# Nanobody design against a bacterial histidine kinase domain protein

The target is a bacterial protein containing a signal transduction histidine kinase dimerisation/phosphoacceptor domain.

Target sequence: MDINIVRHCLHELNNYITGILGYSQLLAKKEMPEDIKTMVEKINLAANKAADAAKKILAEIHNNNERG

Starting nanobody, numbered sequentially along the chain: EVQLVESGGGLVQTGGSLRLSCTASGSDFSPNFIGWYRQVPGTQYELVAGINDFGSTFYEDSVKGRFTISRDNAKNTLYLQMNSLKPEDTGMYYCAGVDSSGRPLSWGQGTQVTVSS

Folding the sequences together gives this model.
Amino acid sequence: MDINIVRHCLHELNNYITGILGYSQLLAKKEMPEDIKTMVEKINLAANKAADAAKKILAEIHNNNERG
Amino acid sequence: EVQLVESGGGLVQTGGSLRLSCTASGSDFSPNFIGWYRQVPGTQYELVAGINDFGSTFYEDSVKGRFTISRDNAKNTLYLQMNSLKPEDTGMYYCAGVDSSGRPLSWGQGTQVTVSS
């Protein structure tokens, strides 16, 4: 397993998640029915959780690199 | 309540550069996401660039390689360095984002960027 490829893929994944969060703010600015607003909020929550998961994987990779 | 204030816009010629600033006032500024959006009046808002709480960035294809988003946590400030500006970059630029609780932050009044031929 090439750890540098894994780090690169995780970085790219987080970049895409950042884009998802950014576009969801455009939806949140629009007036929309309450059920659609709830779907947008669930998308934001899911995107934040995905970013947190990727951050945890990156931290685990970093800790393994520092272990003797 | 966090309030976002944009600044740094102006009139510049094609090929020029500007640096926009977005400063948060109020209590805790630890957004999960914050980014720059732009609008030409009468058109849709466009996401320009964004950055999350650990430094991952997103850029719209039309600005990739020309714009750089960054943040200075000590100053509660988000920056957008805009290089190689084109007339199609003209618009009102806003910062906006998602706070640490996942709620949308209020948008500011924006800062005007005008790129002349």

All structures and binding outcomes here are computational estimates, and none has been measured.

## Design 1: F54L/S56L/T57I/F58G

F54L/S56L/T57I/F58G is predicted to diminish binding greatly. In the starting template, these CDR2 residues line the target's helices: Phe54 rests against target Ala51 and Lys55, Ser56 meets Asn14, the Thr57 backbone hydrogen-bonds to Asn15, and Phe58 covers Thr18, Gly19 and Tyr23. Removing both rings may sacrifice too much surface, but the variant cannot be placed reliably, so the cause is uncertain.

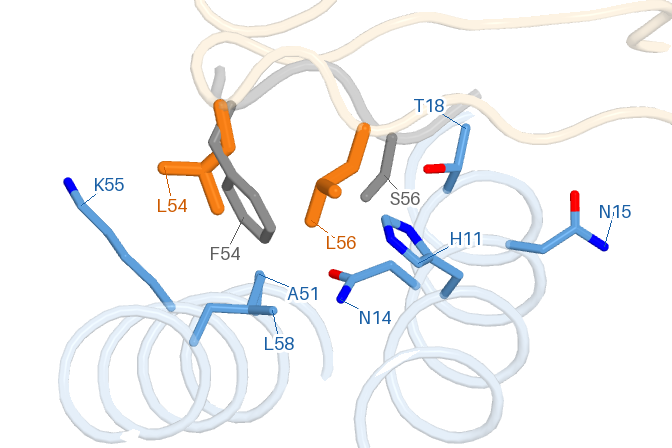
S56L and F54L near target Asn14, Ala51 and Lys55, with old side chains gray, new ones orange and target residues blue. The close-ups each come from a single predicted structure, whose polar contacts are dashed; a bond that most other predictions lack is treated as absent in the text.

## Design 2: F33Q/F54W/T57V/G97S

F33Q/F54W/T57V/G97S comes out behind in the prediction. The template's Phe33, in CDR1, lies across target Thr18, Leu21 and Gly22, a largely nonpolar patch that probably suits glutamine less. However, CDR2 changes too, as does Gly97 beside target Gln25, and no dependable pose emerges to separate the effects.

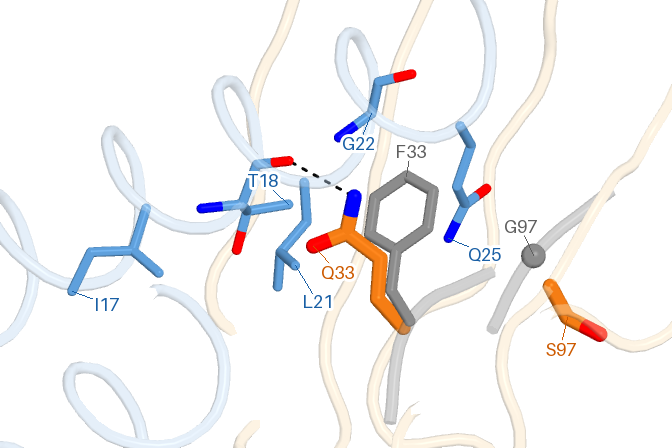
F33Q and G97S near target Thr18, Leu21, Gly22 and Gln25.

## Design 3: V98I

V98I is predicted to boost binding greatly. In CDR3, Val98 contacted target Gln25, whereas the longer isoleucine reaches Leu21 and Asn44. Binder Ala96 now rests against Gln25, and the backbones of Gly102 and Leu105 hydrogen-bond to target Asn44 and Gln25, respectively. Binder Asn52 loses its hydrogen bond to Thr18. The extra carbon seems to improve the nonpolar fit and seat the whole loop. This becomes the template.

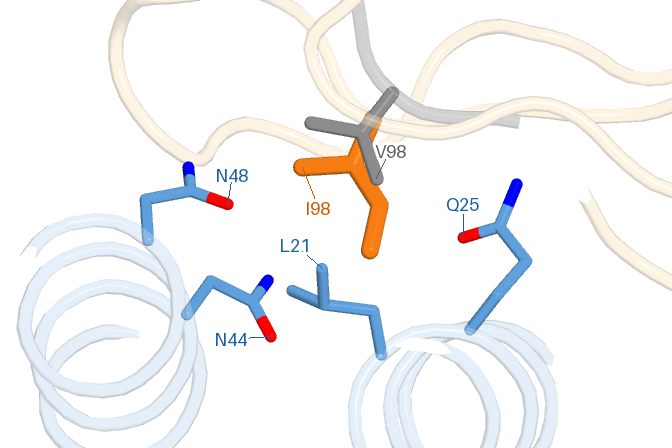
V98I among target Leu21, Gln25, Asn44 and Asn48.

## Design 4: G50Y

With G50Y, predicted binding falls sharply. Gly50 in CDR2 only grazed target Thr18, while tyrosine presses against Thr18, Leu21 and Gly22, the patch Phe33 already uses. Binder Asp53 gains a salt bridge to Lys55, but Asn32 leaves target Asn48, Phe54 leaves Ala51, and the Ser56 backbone loses its bond to Thr18. The ring probably crowds the interface and displaces its neighbors.

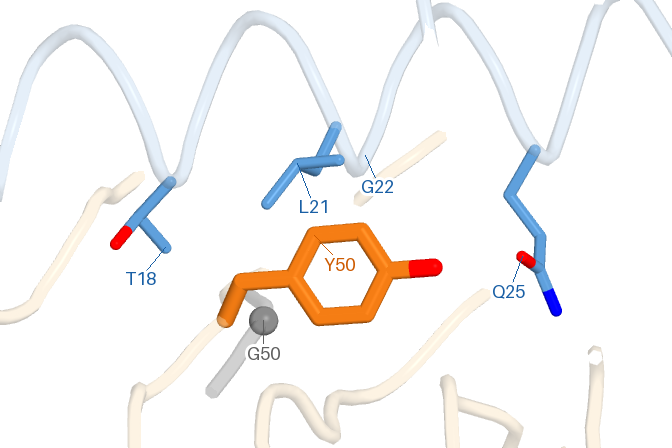
G50Y beside target Thr18, Leu21 and Gly22.

## Design 5: F54D/S56T

F54D/S56T lands far behind the template in the prediction, with no trustworthy pose. Phe54 had contacted target Asn14, Ala51 and Lys55, and Ser56 had met Asn14 and Thr18. Aspartate might pair with Lys55, but it gives up the ring's surface and brings negative charge near target Asp52. Threonine's branch could also hinder the loop.

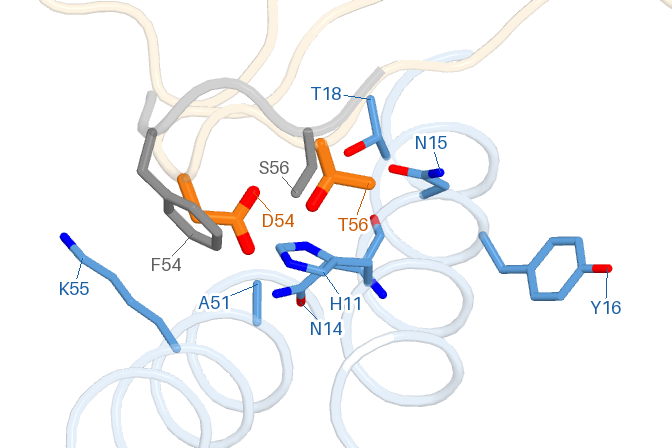
F54D and S56T, overlaid on the template's pose, near target Asn14, Thr18, Ala51 and Lys55.

## Design 6: F29S/S30N/I34M/F58L

A large loss of binding is predicted for F29S/S30N/I34M/F58L. The CDR1 positions make no persistent target contact before or after. Leu58 only skims target Thr18 and Gly19 and misses Tyr23, all of which Phe58 covered. Binder Asn52 and Asp53 gain polar contacts, but the backbone bonds from residues 56 and 57 to Thr18 and Asn15 disappear. CDR2 seems to shift, though no single edit can be blamed.

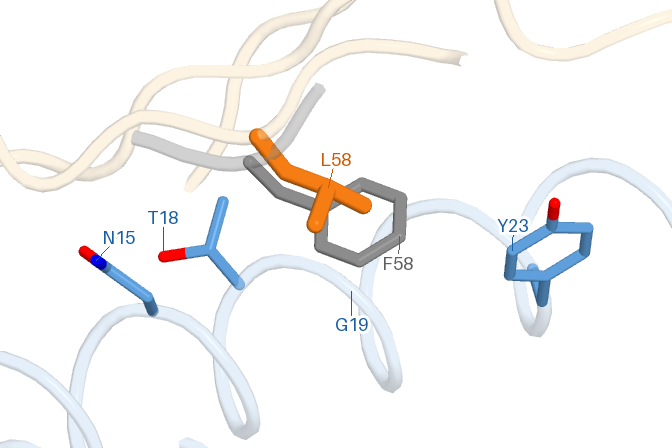
F58L facing target Thr18, Gly19 and Tyr23.

## Design 7: F33L/S56L/G102Y/P104Y

F33L/S56L/G102Y/P104Y is expected to diminish binding severely, and its placement is unresolved. In the template's CDR3, the Gly102 backbone bonds to target Asn44 and Pro104 rests on Ala28. Glycine and proline often set a loop's shape, so tyrosines could distort it. The leucines also alter the contacts of residues 33 and 56 around target Thr18.

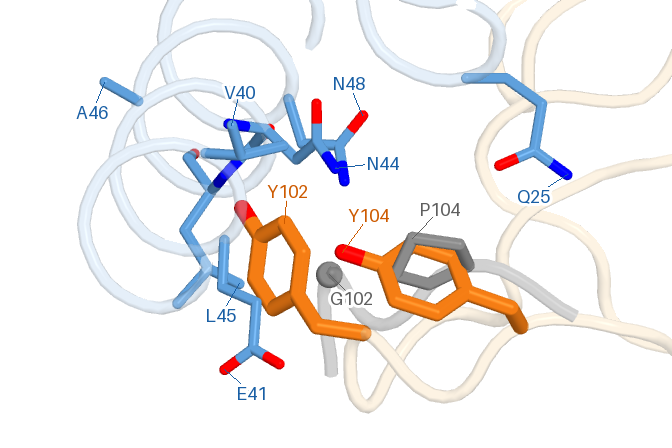
G102Y and P104Y, superimposed on the template's pose, near target Gln25, Glu41 and Asn44.

## Design 8: N32S/F54Y/S56G/D99S

N32S/F54Y/S56G/D99S comes out ahead in the prediction. Ser32 hydrogen-bonds to target Asn48, which Asn32 simply leaned against. Asp99 had no lasting contact, but the backbones of Ser99 and Ser100 now bond to Asn48 as well. Tyr54 keeps a ring against Ala51 and Lys55 and adds a hydrogen bond to target Asp52. Gly56 retains the backbone bond to Thr18, while binder Asn52 bonds to Asn14 and Thr18.

This richer polar network plausibly explains the gain, which belongs to the edits as a group. All four enter the template.

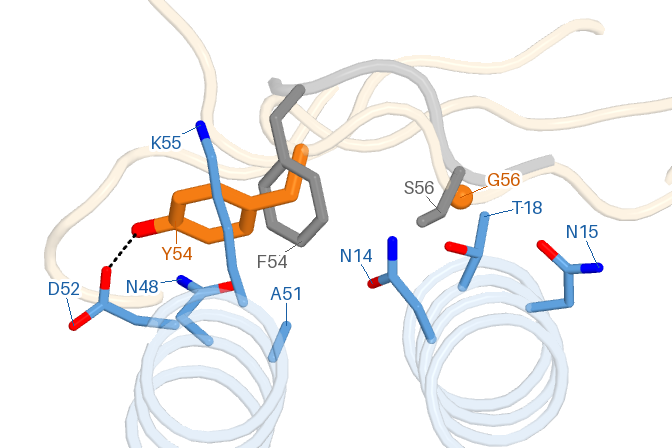
F54Y and S56G near target Asn14, Thr18, Ala51, Asp52 and Lys55.

## Design 9: F33D/N52S/G97T/S101R

For F33D/N52S/G97T/S101R, the prediction is a steep drop, without a credible pose. Aspartate puts a charge where Phe33 covered target Leu21, and serine may be too short for Asn52's bonds to Asn14 and Thr18. Threonine adds bulk where the Gly97 backbone binds Gln25, and arginine replaces a serine that only brushed target Glu41 and Leu45. Any of these could contribute.

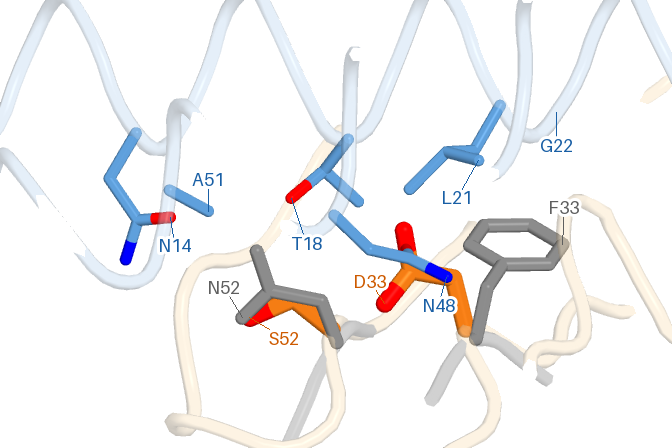
F33D and N52S, laid over the template's pose, near target Asn14, Thr18 and Leu21.

## Design 10: Y54Q/F58S/I98N/G102S

Y54Q/F58S/I98N/G102S falls far behind in the prediction. Polar side chains replace Tyr54 against target Ala51 and Lys55, Phe58 over Thr18 and Gly19, and Ile98 against Leu21. Gly102, which bonds to Asn44, also gains a side chain. Lost nonpolar contact is a likely cause, although the complex is too uncertain to confirm it.

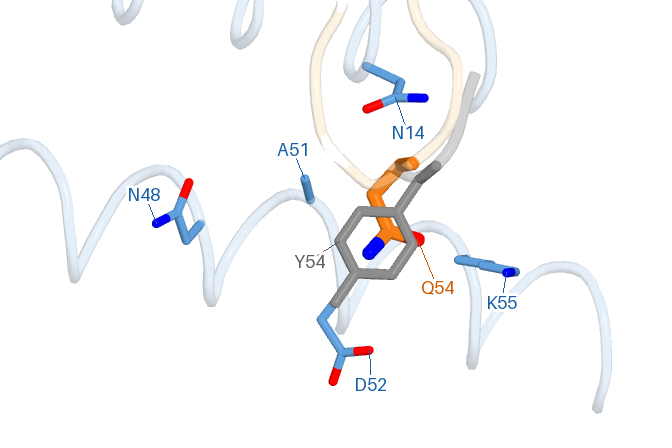
Y54Q, overlaid on the template's pose, near target Ala51, Asp52 and Lys55.

## Design 11: S101G

S101G leaves predicted binding about the same. Serine and glycine both just brush target Glu41 and Leu45, so this CDR3 hydroxyl appears to contribute little. The template keeps Ser101.

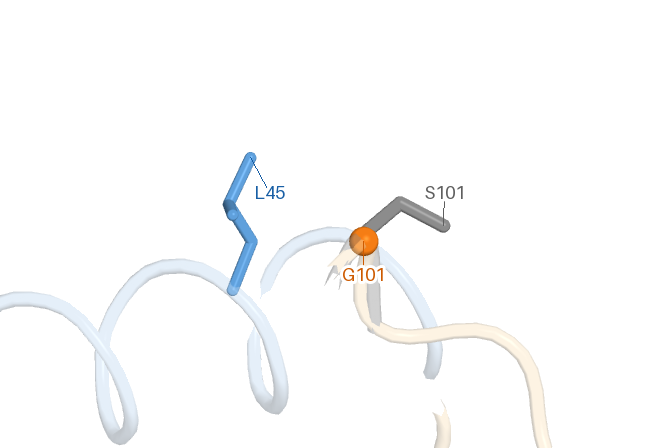
S101G beside target Leu45.

## Design 12: F58V/S100R

F58V/S100R is predicted to boost binding. Arg100 preserves serine's backbone bond to target Asn48 and adds a salt bridge to target Asp52. Val58 gives up the ring's contact with Tyr23 but stays against Thr18 and Gly19, and binder Asn52 now also nestles against Thr18.

The charge pair is an appealing explanation, but neither edit is tested alone. Position 58 evidently can do without a ring in this setting. Both edits join the template.

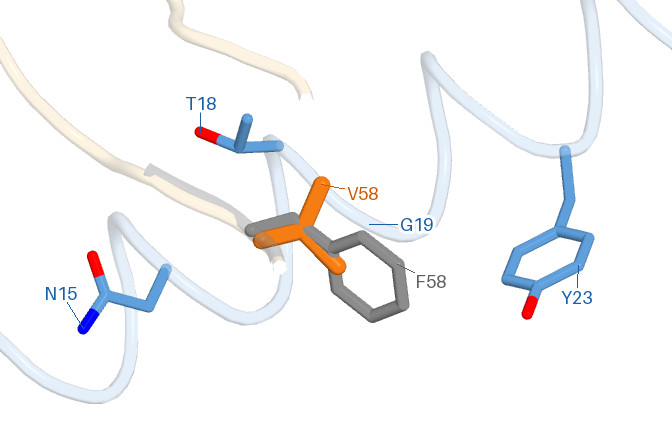
F58V near target Thr18, Gly19 and Tyr23.

## Design 13: G97A

G97A comes out level with the template in the prediction. Alanine keeps glycine's backbone hydrogen bond to target Gln25, suggesting room for a methyl group but little benefit from it. Gly97 stays.

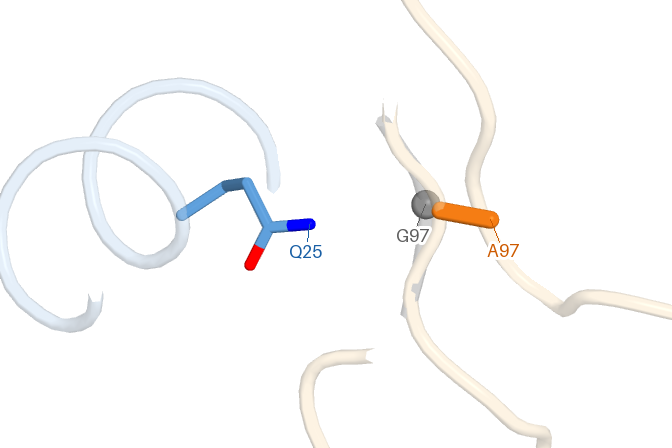
G97A next to target Gln25.

## Design 14: S101G

Tried on the template that carries Arg100, S101G again makes no appreciable difference to predicted binding. Either residue makes only glancing contact with target Glu41 and Leu45, and serine is retained.

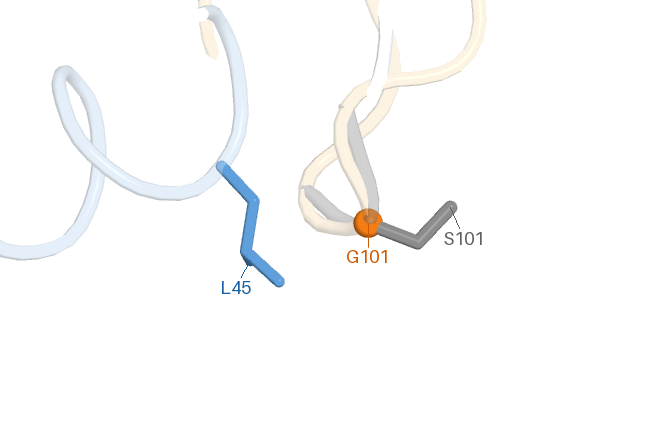
S101G near target Leu45.

## Design 15: I34M/S101G

Predicted binding holds steady with I34M/S101G. Neither isoleucine nor methionine at CDR1 position 34 engages the target consistently, and residue 101 remains marginal. This suggests that I34M was not the main problem in design 6. Neither edit is kept.

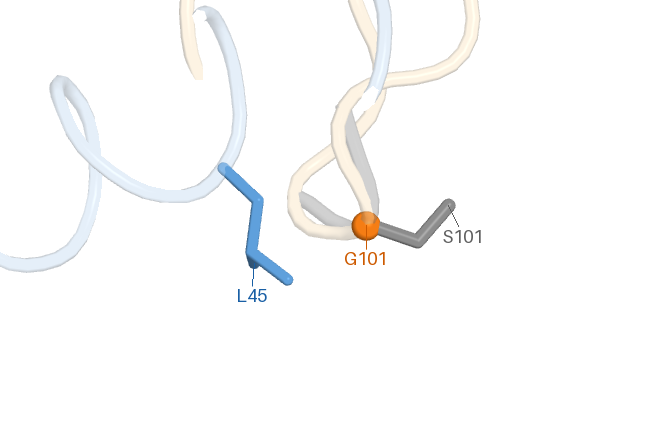
S101G with target Leu45 alongside.

## Design 16: F33S/N52Y/G56L/T57H

F33S/N52Y/G56L/T57H is predicted to diminish binding heavily and yields no reliable complex. Serine removes the ring covering target Thr18, Leu21 and Gly22. Meanwhile, larger side chains enter CDR2, where Asn52, Gly56 and Thr57 hydrogen-bond to the target's Asn14, Asn15 and Thr18. Lost contact and crowding are both plausible.

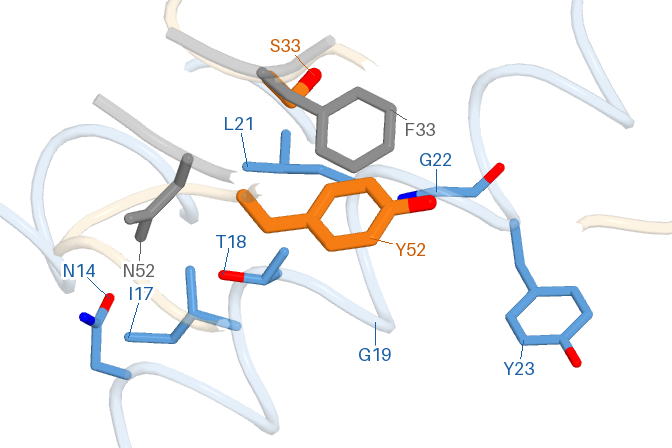
N52Y and F33S, superimposed on the template's pose, near target Asn14, Thr18, Leu21 and Gly22.

## Design 17: F29V

F29V has essentially no effect on predicted binding. Neither side chain at this CDR1 position keeps in contact with the target, which fits the result. The template retains Phe29.

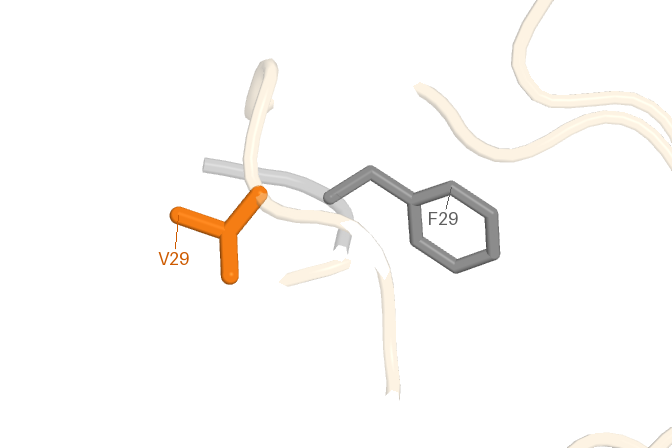
F29V, with no target residue close enough to be drawn.

## What this target wants from a binder

Design 12 is the best overall, carrying N32S/F54Y/S56G/F58V/V98I/D99S/S100R. It comes out far ahead of the start in the prediction, with moderate confidence in its modelled interface.

Final sequence: EVQLVESGGGLVQTGGSLRLSCTASGSDFSPSFIGWYRQVPGTQYELVAGINDYGGTVYEDSVKGRFTISRDNAKNTLYLQMNSLKPEDTGMYYCAGISRSGRPLSWGQGTQVTVSS

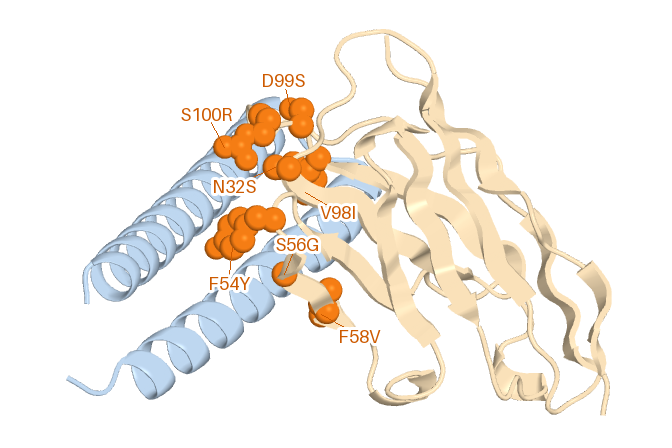
The final complex, with the target pale blue, the binder pale orange and side chains that differ from the start as orange spheres.

The predictions favor nonpolar cover over target Thr18, Leu21 and Gly22. Binder Ile98 has the clearest support, since it gives a large gain alone. Phe33 looks worth keeping, although its replacements always lose in company with other edits. Tyrosine or phenylalanine suits position 54 against target Ala51 and Lys55, and valine or phenylalanine serves at 58. The unedited framework residues Tyr37, Tyr45, Leu47 and Trp107 extend the interface along the target from Gly22 to Lys29.

Around this core, the predictions favor polar partners: binder Ser32 for target Asn48, binder Asn52 for Asn14 and Thr18, and binder Arg100 for target Asp52. Small residues at 56, 97, 99 and 102 accompany backbone hydrogen bonds to the target's helices, while positions 29, 34 and 101 tolerate the modest changes described.

The predictions argue against a bulky ring at position 50 and, less directly, against combinations that enlarge the small loop residues or trade the nonpolar anchors for polar or charged side chains.